# Design review: a minibinder against complement factor H-related protein 3

## The starting interface

The target was complement factor H-related protein 3 from Cricetidae, and the sequence used may represent only one domain of it. All structures and effects on binding described here came from computation, not experiment.

Target sequence: MGWSGMLLLANVLLILWLSTAKGEVKPCDFPEIKNGGLYGAERHRPYFPVPIGKKFDYYCNKGFVAPSGMYWDNIHCTAQGWKPEFPCRRQCSFPYVEHGKLLEWKGSYLQDQSLKVKCHSGYSLPNGQDTIMCTENGWSPQPTCIRVSK

Starting binder, 80 residues: MKLILEYLSEEDYELILKKEKKYKEVMRKIRRKYLDAVESMKKEGEPDIDAMIMIKEDFKKQQKLNEKDFMLWLESFEED

This is the structural model for those sequences.
Amino acid sequence: MGWSGMLLLANVLLILWLSTAKGEVKPCDFPEIKNGGLYGAERHRPYFPVPIGKKFDYYCNKGFVAPSGMYWDNIHCTAQGWKPEFPCRRQCSFPYVEHGKLLEWKGSYLQDQSLKVKCHSGYSLPNGQDTIMCTENGWSPQPTCIRVSK
Amino acid sequence: MKLILEYLSEEDYELILKKEKKYKEVMRKIRRKYLDAVESMKKEGEPDIDAMIMIKEDFKKQQKLNEKDFMLWLESFEED
């Protein structure tokens, strides 16, 4: 076995040793990314489960964002499963409030955030409250102030 | 940034509504460009990691620039 063959064999053995040396736990199955998906999902799928520390690129569907505020980011395997646990969350748009208005503007309106609404005199939200919440499906209730019966 | 809307005129409030809508439309166009770039690379075979990094960073810059432009415009409505 020549010098070049010994180097190739050593490289292969090192790669194999790194693959098996830890008795790797592979706790992360293929991630189900609600409202998004893995980049190259079908290409990657046969190689799951994966070990802790493995990272993958993902994207979010229209209307959803990663925790960074971007439309894509990394998801990575940890001992507690995938992080971030909810990689795509709804970003609601600044609502037009029919017969009313918002009291303040924030930099973004992410899923589970609430806003206070001021309805015009004689109007209220359908739920009788003064807030709307950004949900996975958008604003709830709809940002429409309705006439209160007199 | 946090902007108090309660004391704005109806005219200024409506301007913010229109501008925010335009800001979101541009964001949708940026996202579409990214998705089209990924689809194009899929047709050419498996993209390499360096090319994907460059595309992601370019679209991140575009998103940040559009956000910056909108936030700078909003600052004209901040109270001193």

The binder had an N-terminal loop followed by two helices, and it spanned two patches of the target. At the first, binder L3 and L5 made backbone hydrogen bonds with target W105 and L103. Binder Y13, I16, L17 and E20 on helix 1 gathered around target F94, while binder F70, M71 and L74 on helix 2 covered target W105. At the second patch, binder R31 lay against target Y71, and binder Y34, K56 and F59 surrounded target W72.

Each variant carried two substitutions and was compared with the reference, the best design up to that point.

## The two aromatic patches

The first variant combined Y13T and K64M. Binder Y13 had rested against target F94 and K101 and hydrogen-bonded to the backbone of target L102, whereas binder K64 had no consistent contact. Predicted affinity fell, and the binder could not be placed reliably. Threonine was probably too short to stand in for tyrosine.

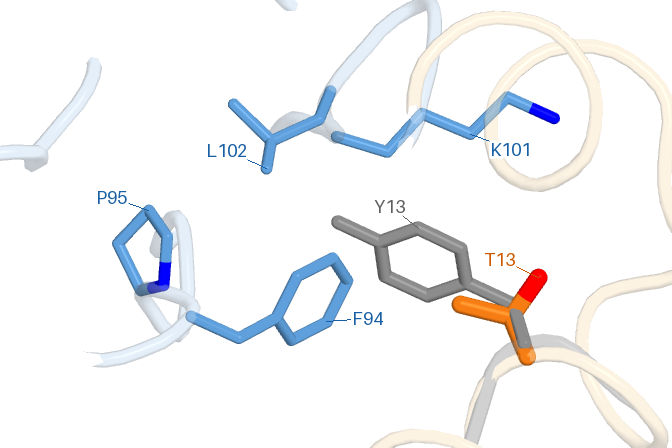
Y13T overlaid on the reference pose near target F94, K101 and L102, with the old side chain gray, the new one orange and target residues blue. Throughout, dashed lines are the polar contacts of just the one model drawn; the discussion ignores those that don't recur across predictions.

V38A shortened a helix 1 residue touching target Y39, and Q63H replaced a helix 2 residue that grazed target Y71. The pair was predicted to be harmful. No dependable pose emerged, though the loss of a small hydrophobic contact was one plausible cause.

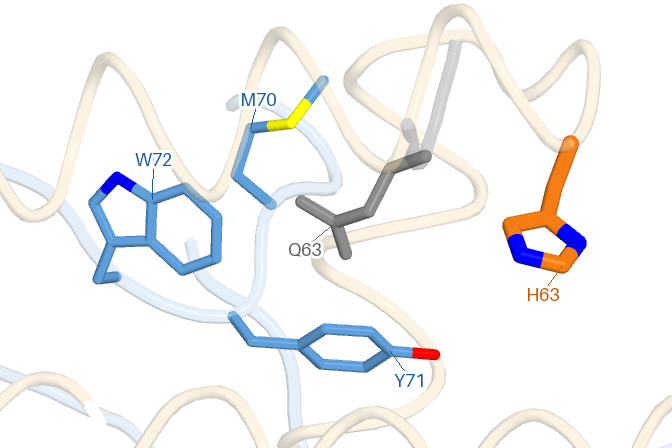
Q63H overlaid on the reference pose, with target M70, Y71 and W72.

L5K came with E10D. Binder L5 had nestled between target F94 and the stretch from L102 to W105, while binder E10 had no regular partner. This variant was predicted to impair binding, and its placement was uncertain. Putting a charge among those largely nonpolar side chains was the likelier problem.

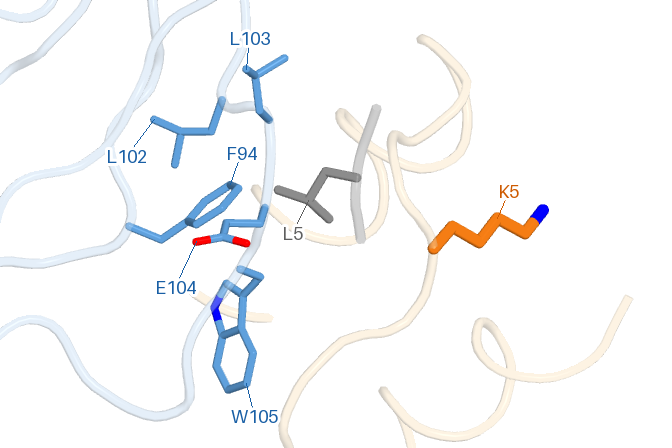
L5K overlaid on the reference pose, among target F94, L102, L103, E104 and W105.

M27L and K56Y changed a residue that brushed target Y71 and one that lay against target W72, respectively. Predicted affinity dropped. With no trustworthy pose, there was no evidence that the added ring could stack on the target's tryptophan.

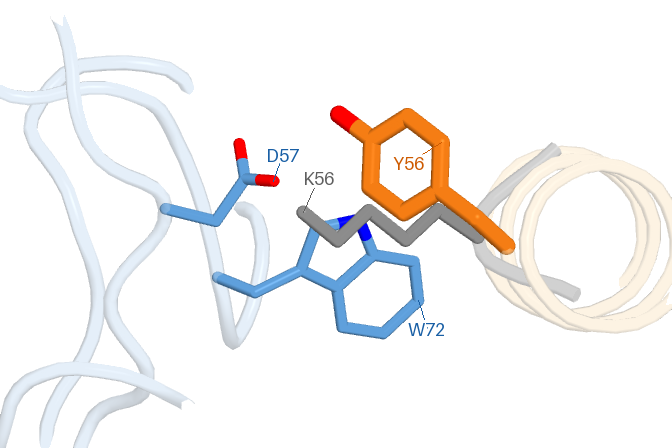
K56Y overlaid on the reference pose, beside target D57 and W72.

E20S was paired with R31E. Binder E20 had contacted target F94, and binder R31 had touched target Y71 while hydrogen-bonding to the backbone of target C60. The substitutions were predicted to be harmless but offered no clear gain, so they were not kept. Binder S20 only skimmed target F94 and W105, while binder E31 stayed against target Y71 and hydrogen-bonded to it. Binder K24 gained a hydrogen bond to the target's F94 backbone, and binder E6 lost one to target K101. Gains and losses may have cancelled.

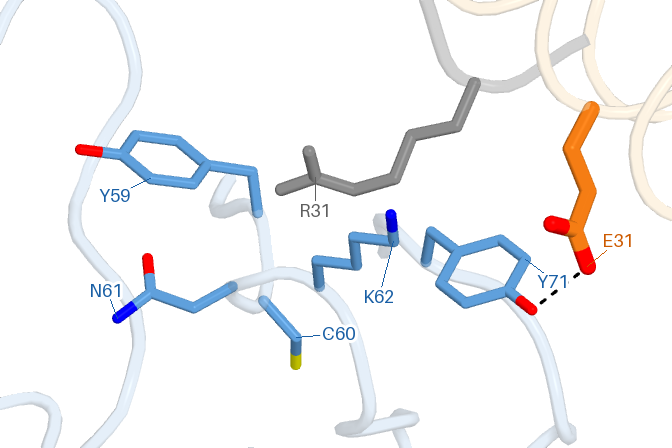
R31E with target Y59, C60, N61, K62 and Y71.

R31Y and K56W put aromatic rings in place of the arginine by target C60 and Y71 and the lysine by target W72. Together they were predicted to impair binding, and no clear pose resulted. Both rings tried at binder position 56 had accompanied a loss, hinting that bulk suited it poorly.

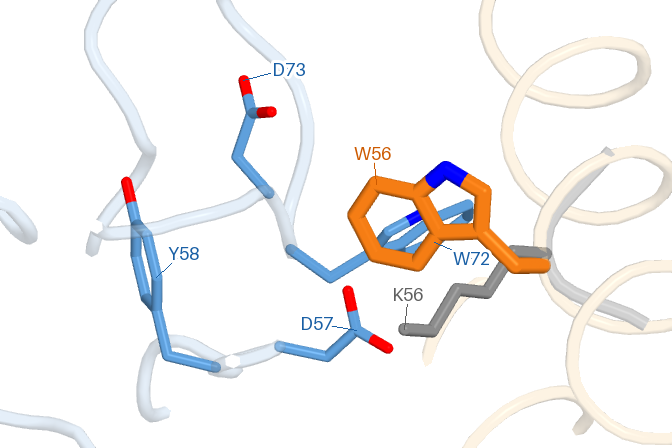
K56W overlaid on the reference pose, near target D57, Y58, W72 and D73.

E6Q neutralized a loop residue that touched target L103 and bonded through its backbone to target K101. Alongside it, L17V shortened a side chain lying on target F94 and Y96. Predicted affinity declined, and the binding geometry was unresolved. Valine's shorter reach and weaker preference for helices could both have contributed.

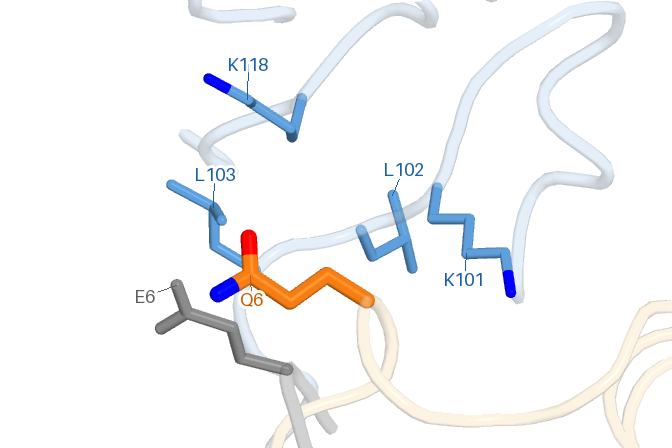
E6Q with target K101, L102, L103 and K118.

## The surface around target Y71

L3V altered the residue whose backbone paired with target W105, and L35W enlarged a helix 1 residue with no lasting target contact. Predicted affinity rose, and this variant became the reference. Binder V3 kept the backbone bond, and binder K2 gained contact with target K106. The new W35 spread across target C60, N61, K62 and Y71. Its broad ring probably helped by covering surface that leucine had left open, although neither substitution was tested alone.

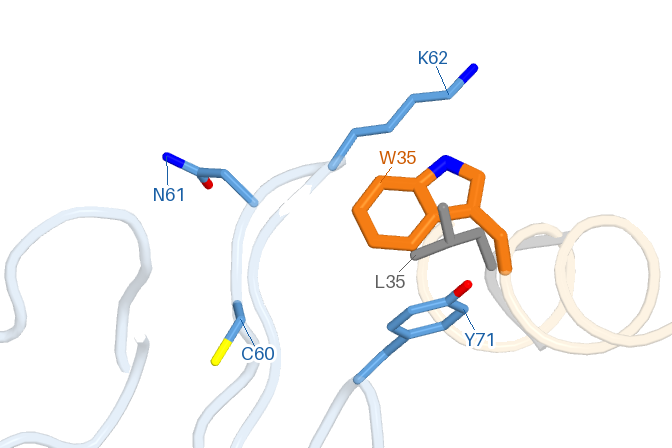
L35W with the old binder overlaid on the new pose, beside target C60, N61, K62 and Y71.

E46D, in the loop between the helices, and Q63N each removed a methylene group. The old residues had made only glancing contact with target R43 and G69, respectively. Predicted affinity fell sharply, and the binder had no reliable placement. Such faint contacts did not explain so large a loss.

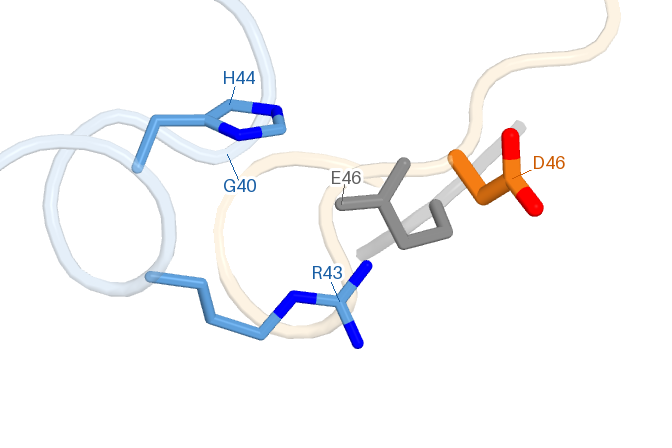
E46D near target G40, R43 and H44.

R31I was combined with F59L. In this reference, binder R31 touched target Y71 and hydrogen-bonded to target Q91, while binder F59 leaned on target M70 and Y71. The combination was predicted to be very harmful and gave no credible pose. Disturbing two neighbors of the same target tyrosine may have loosened that patch.

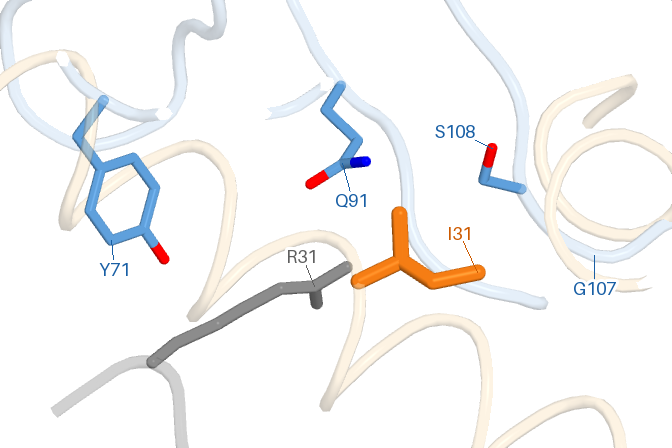
R31I overlaid on the reference pose, with target Y71, Q91, G107 and S108.

K56E reversed the charge of a lysine that contacted target M70 and W72 and formed a salt bridge with target D73. F59I accompanied it, removing the ring beside target M70 and Y71. This variant was predicted to improve binding, and both substitutions were carried forward. Binder E56 still touched target M70, binder I59 had no persistent contact, and binder Y34 now met target Y71. Binder V38 and I55 lost their contacts with target W72. The helices may have settled into a better fit, but the contacts alone did not account for the gain.

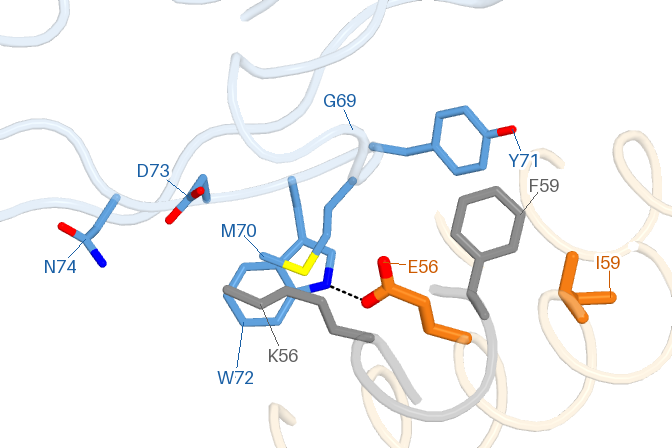
K56E and F59I with target M70, Y71, W72 and D73.

## The target segment from K101 to G107

Y13F removed the hydroxyl from the tyrosine that touched target K101 and bonded to the target's L102 backbone. Its partner, L74F, enlarged a residue resting on target W105. A large fall in predicted affinity followed, with no well-defined pose. Phenylalanine could not supply that side-chain hydrogen bond, though crowding at target W105 was also possible.

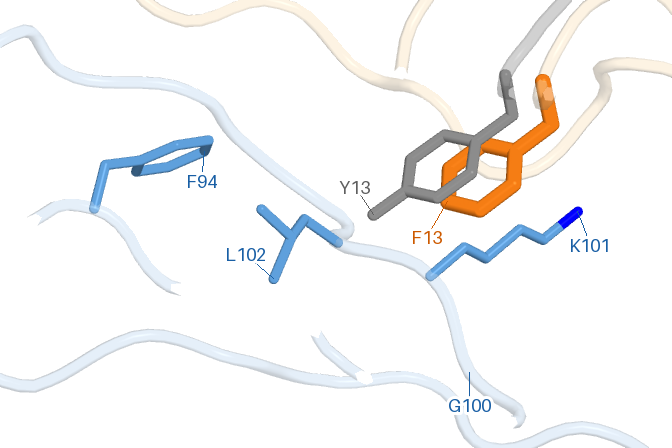
Y13F beside target F94, G100, K101 and L102.

Y13A and M71A cut back the same tyrosine and a methionine that also contacted target W105. They were predicted to impair binding severely. The complex could not be modelled with confidence, plausibly because both helices had lost side chains that gripped this segment.

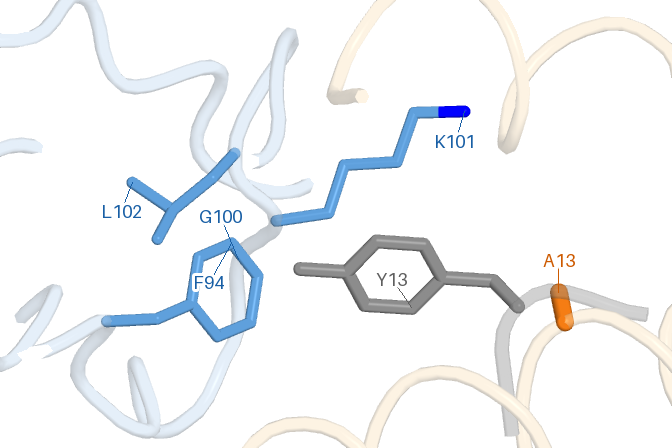
Y13A overlaid on the reference pose, with target F94, G100, K101 and L102.

E6W came with E67K. Binder E6 had lain against target L103 and used its backbone to bond to target K101 and L103, while binder E67 grazed target W105 and G107. Predicted affinity dropped steeply, leaving the pose in doubt. A bulky ring might have disturbed the loop's backbone pairing, but the charge reversal could also have been responsible.

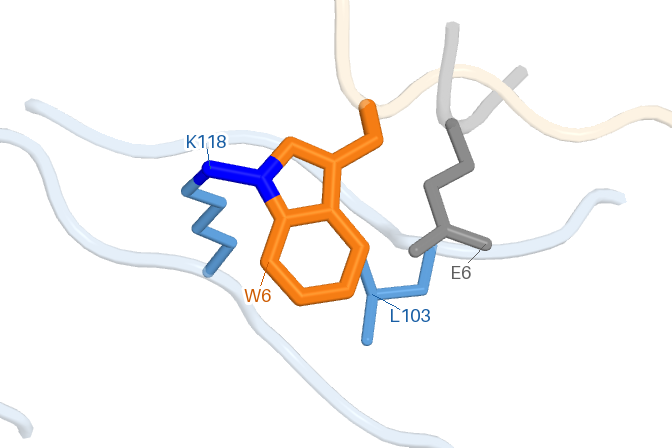
E6W near target L103 and K118.

## Target D57, Y59 and the wider interface

I49V trimmed a helix 2 residue touching target W72, and E67D shortened the glutamate at the fringe of target W105 and G107. Though conservative, the pair was predicted to be strongly harmful. Binder V49 scarcely reached target D57, and binder D67 had no stable contact. New contacts appeared elsewhere, including a hydrogen bond from binder E46 to target H44, but binder L5, E20 and Y23 all lost touch with target W105. That retreat from the tryptophan may have caused the loss.

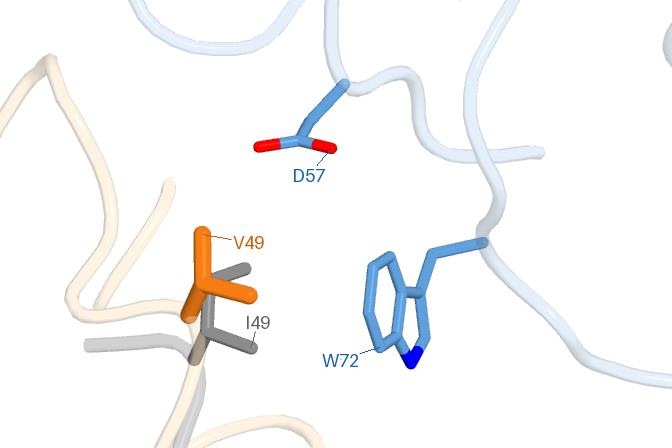
I49V with target D57 and W72.

R31Q replaced an arginine that by now only brushed target Y71 and Q91, and I49K replaced the isoleucine against target W72. The substitutions were predicted to be helpful and entered the reference. Binder Q31 stayed marginal, whereas binder K49 formed a salt bridge with target D57. Binder E56 and K60 gained hydrogen bonds to the backbones of target Y71 and G69, respectively. Binder E6 lost its bond to target K101, and binder M52 left target W72. Lysine's reach and charge, matched to an acidic partner, offered the most direct explanation, though not an isolated one.

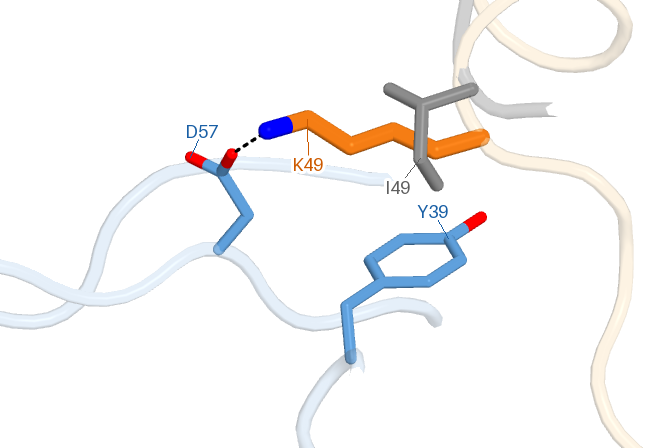
I49K with the old binder overlaid on the new pose, near target Y39 and D57.

Y13E exchanged the tyrosine at target K101 and L102 for an acid, and W73T removed a large binder residue with no regular target contact. Predicted affinity fell heavily, and no convincing pose was found. Glutamate presumably could not replace the ring or donate its hydrogen bond, and losing the tryptophan might have unsettled the binder's own fold.

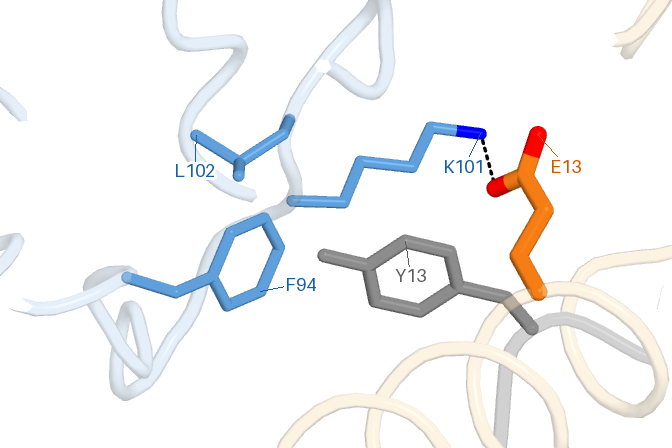
Y13E beside target F94, K101 and L102.

E6Y changed the loop residue paired with target L103, while Q63M changed the glutamine lightly touching target Y71. This variant was predicted to impair binding greatly, and its position on the target was unclear. Every replacement of binder E6 or Q63 had accompanied a loss, so either could have been the cause.

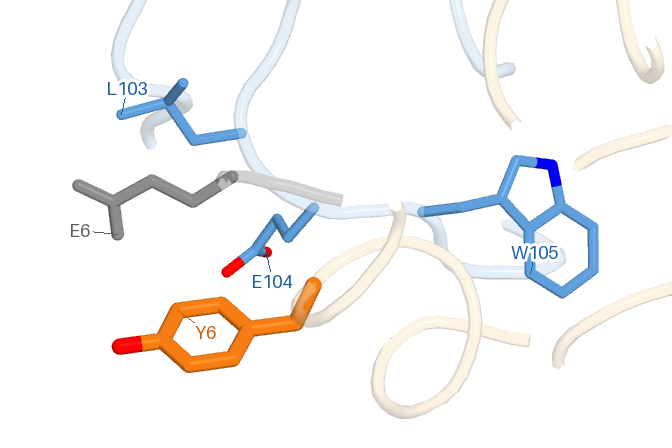
E6Y overlaid on the reference pose, with target L103, E104 and W105.

R32E and V38L altered two helix 1 residues, neither of which held a consistent target contact in this reference. Predicted affinity rose substantially, and both were kept. Binder E32 still had no regular partner, but binder L38 reached target Y59. Binder K42 and Q63 gained hydrogen bonds to target N61 and Y71, respectively, while binder K60 lost its bond to target G69. Leucine probably filled a gap beside the aromatic ring, consistent with the earlier loss when alanine occupied this position. A longer-range electrostatic contribution from R32E could not be excluded.

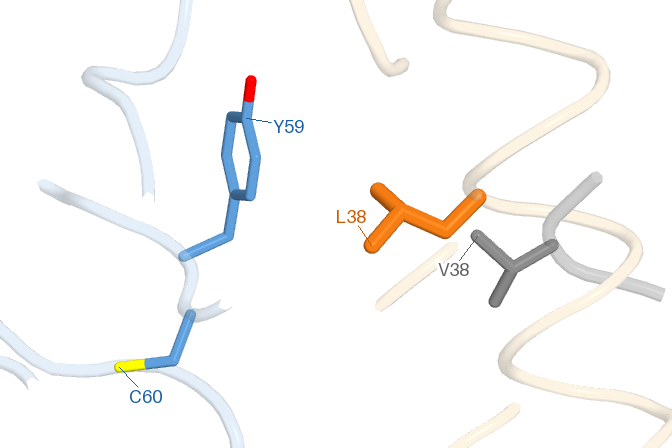
V38L near target Y59 and C60.

## The whole interface

That variant was the best overall, with a confidently modelled interface and a predicted affinity far above that of the starting design. It carried L3V, R31Q, R32E, L35W, V38L, I49K, K56E and F59I.

Final binder: MKVILEYLSEEDYELILKKEKKYKEVMRKIQEKYWDALESMKKEGEPDKDAMIMIEEDIKKQQKLNEKDFMLWLESFEED

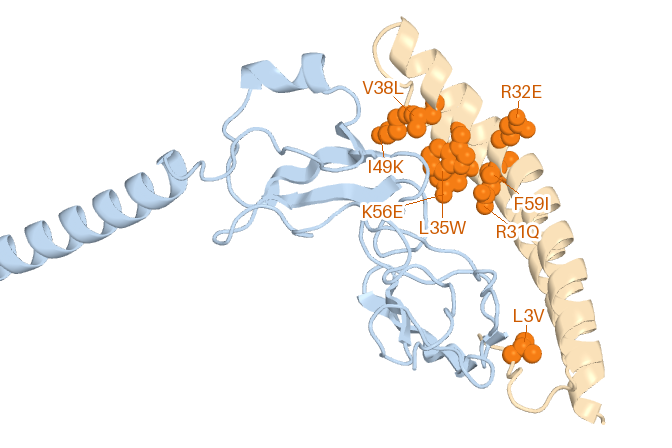
The final complex, with the target pale blue, the binder pale orange and side chains that differ from the start shown as orange spheres.

At the patch around target F94 and W105, the predictions favored preserving the original arrangement. Binder positions 3, 5 and 6 supplied backbone hydrogen bonds, and leucines at 5 and 17 covered target F94. Binder F70, M71 and L74 gave target W105 a hydrophobic surface. Binder position 13 appeared to need tyrosine's ring and hydroxyl together, since none of its four replacements fared well.

At the other patch, the predictions favored side chains with more reach: a broad aromatic at binder position 35 against target N61, K62 and Y71, leucine at 38 against target Y59, and lysine at 49 opposite target D57. Glutamate at binder position 56 and glutamine at 63 provided hydrogen bonds to target Y71. Binder position 31 tolerated polar replacements, and position 59 did not require a ring.

The predictions argued against a charge at binder position 5, aromatic residues at 6 or 56, tyrosine or isoleucine at 31, smaller side chains at 38 or 49, and the tested replacements of binder Q63 and E67. Because substitutions always came in pairs, each of these preferences remained an inference. Overall, the predictions favored a binder that kept its hold around target F94 and W105 while extending across target Y71 to Y59 and D57.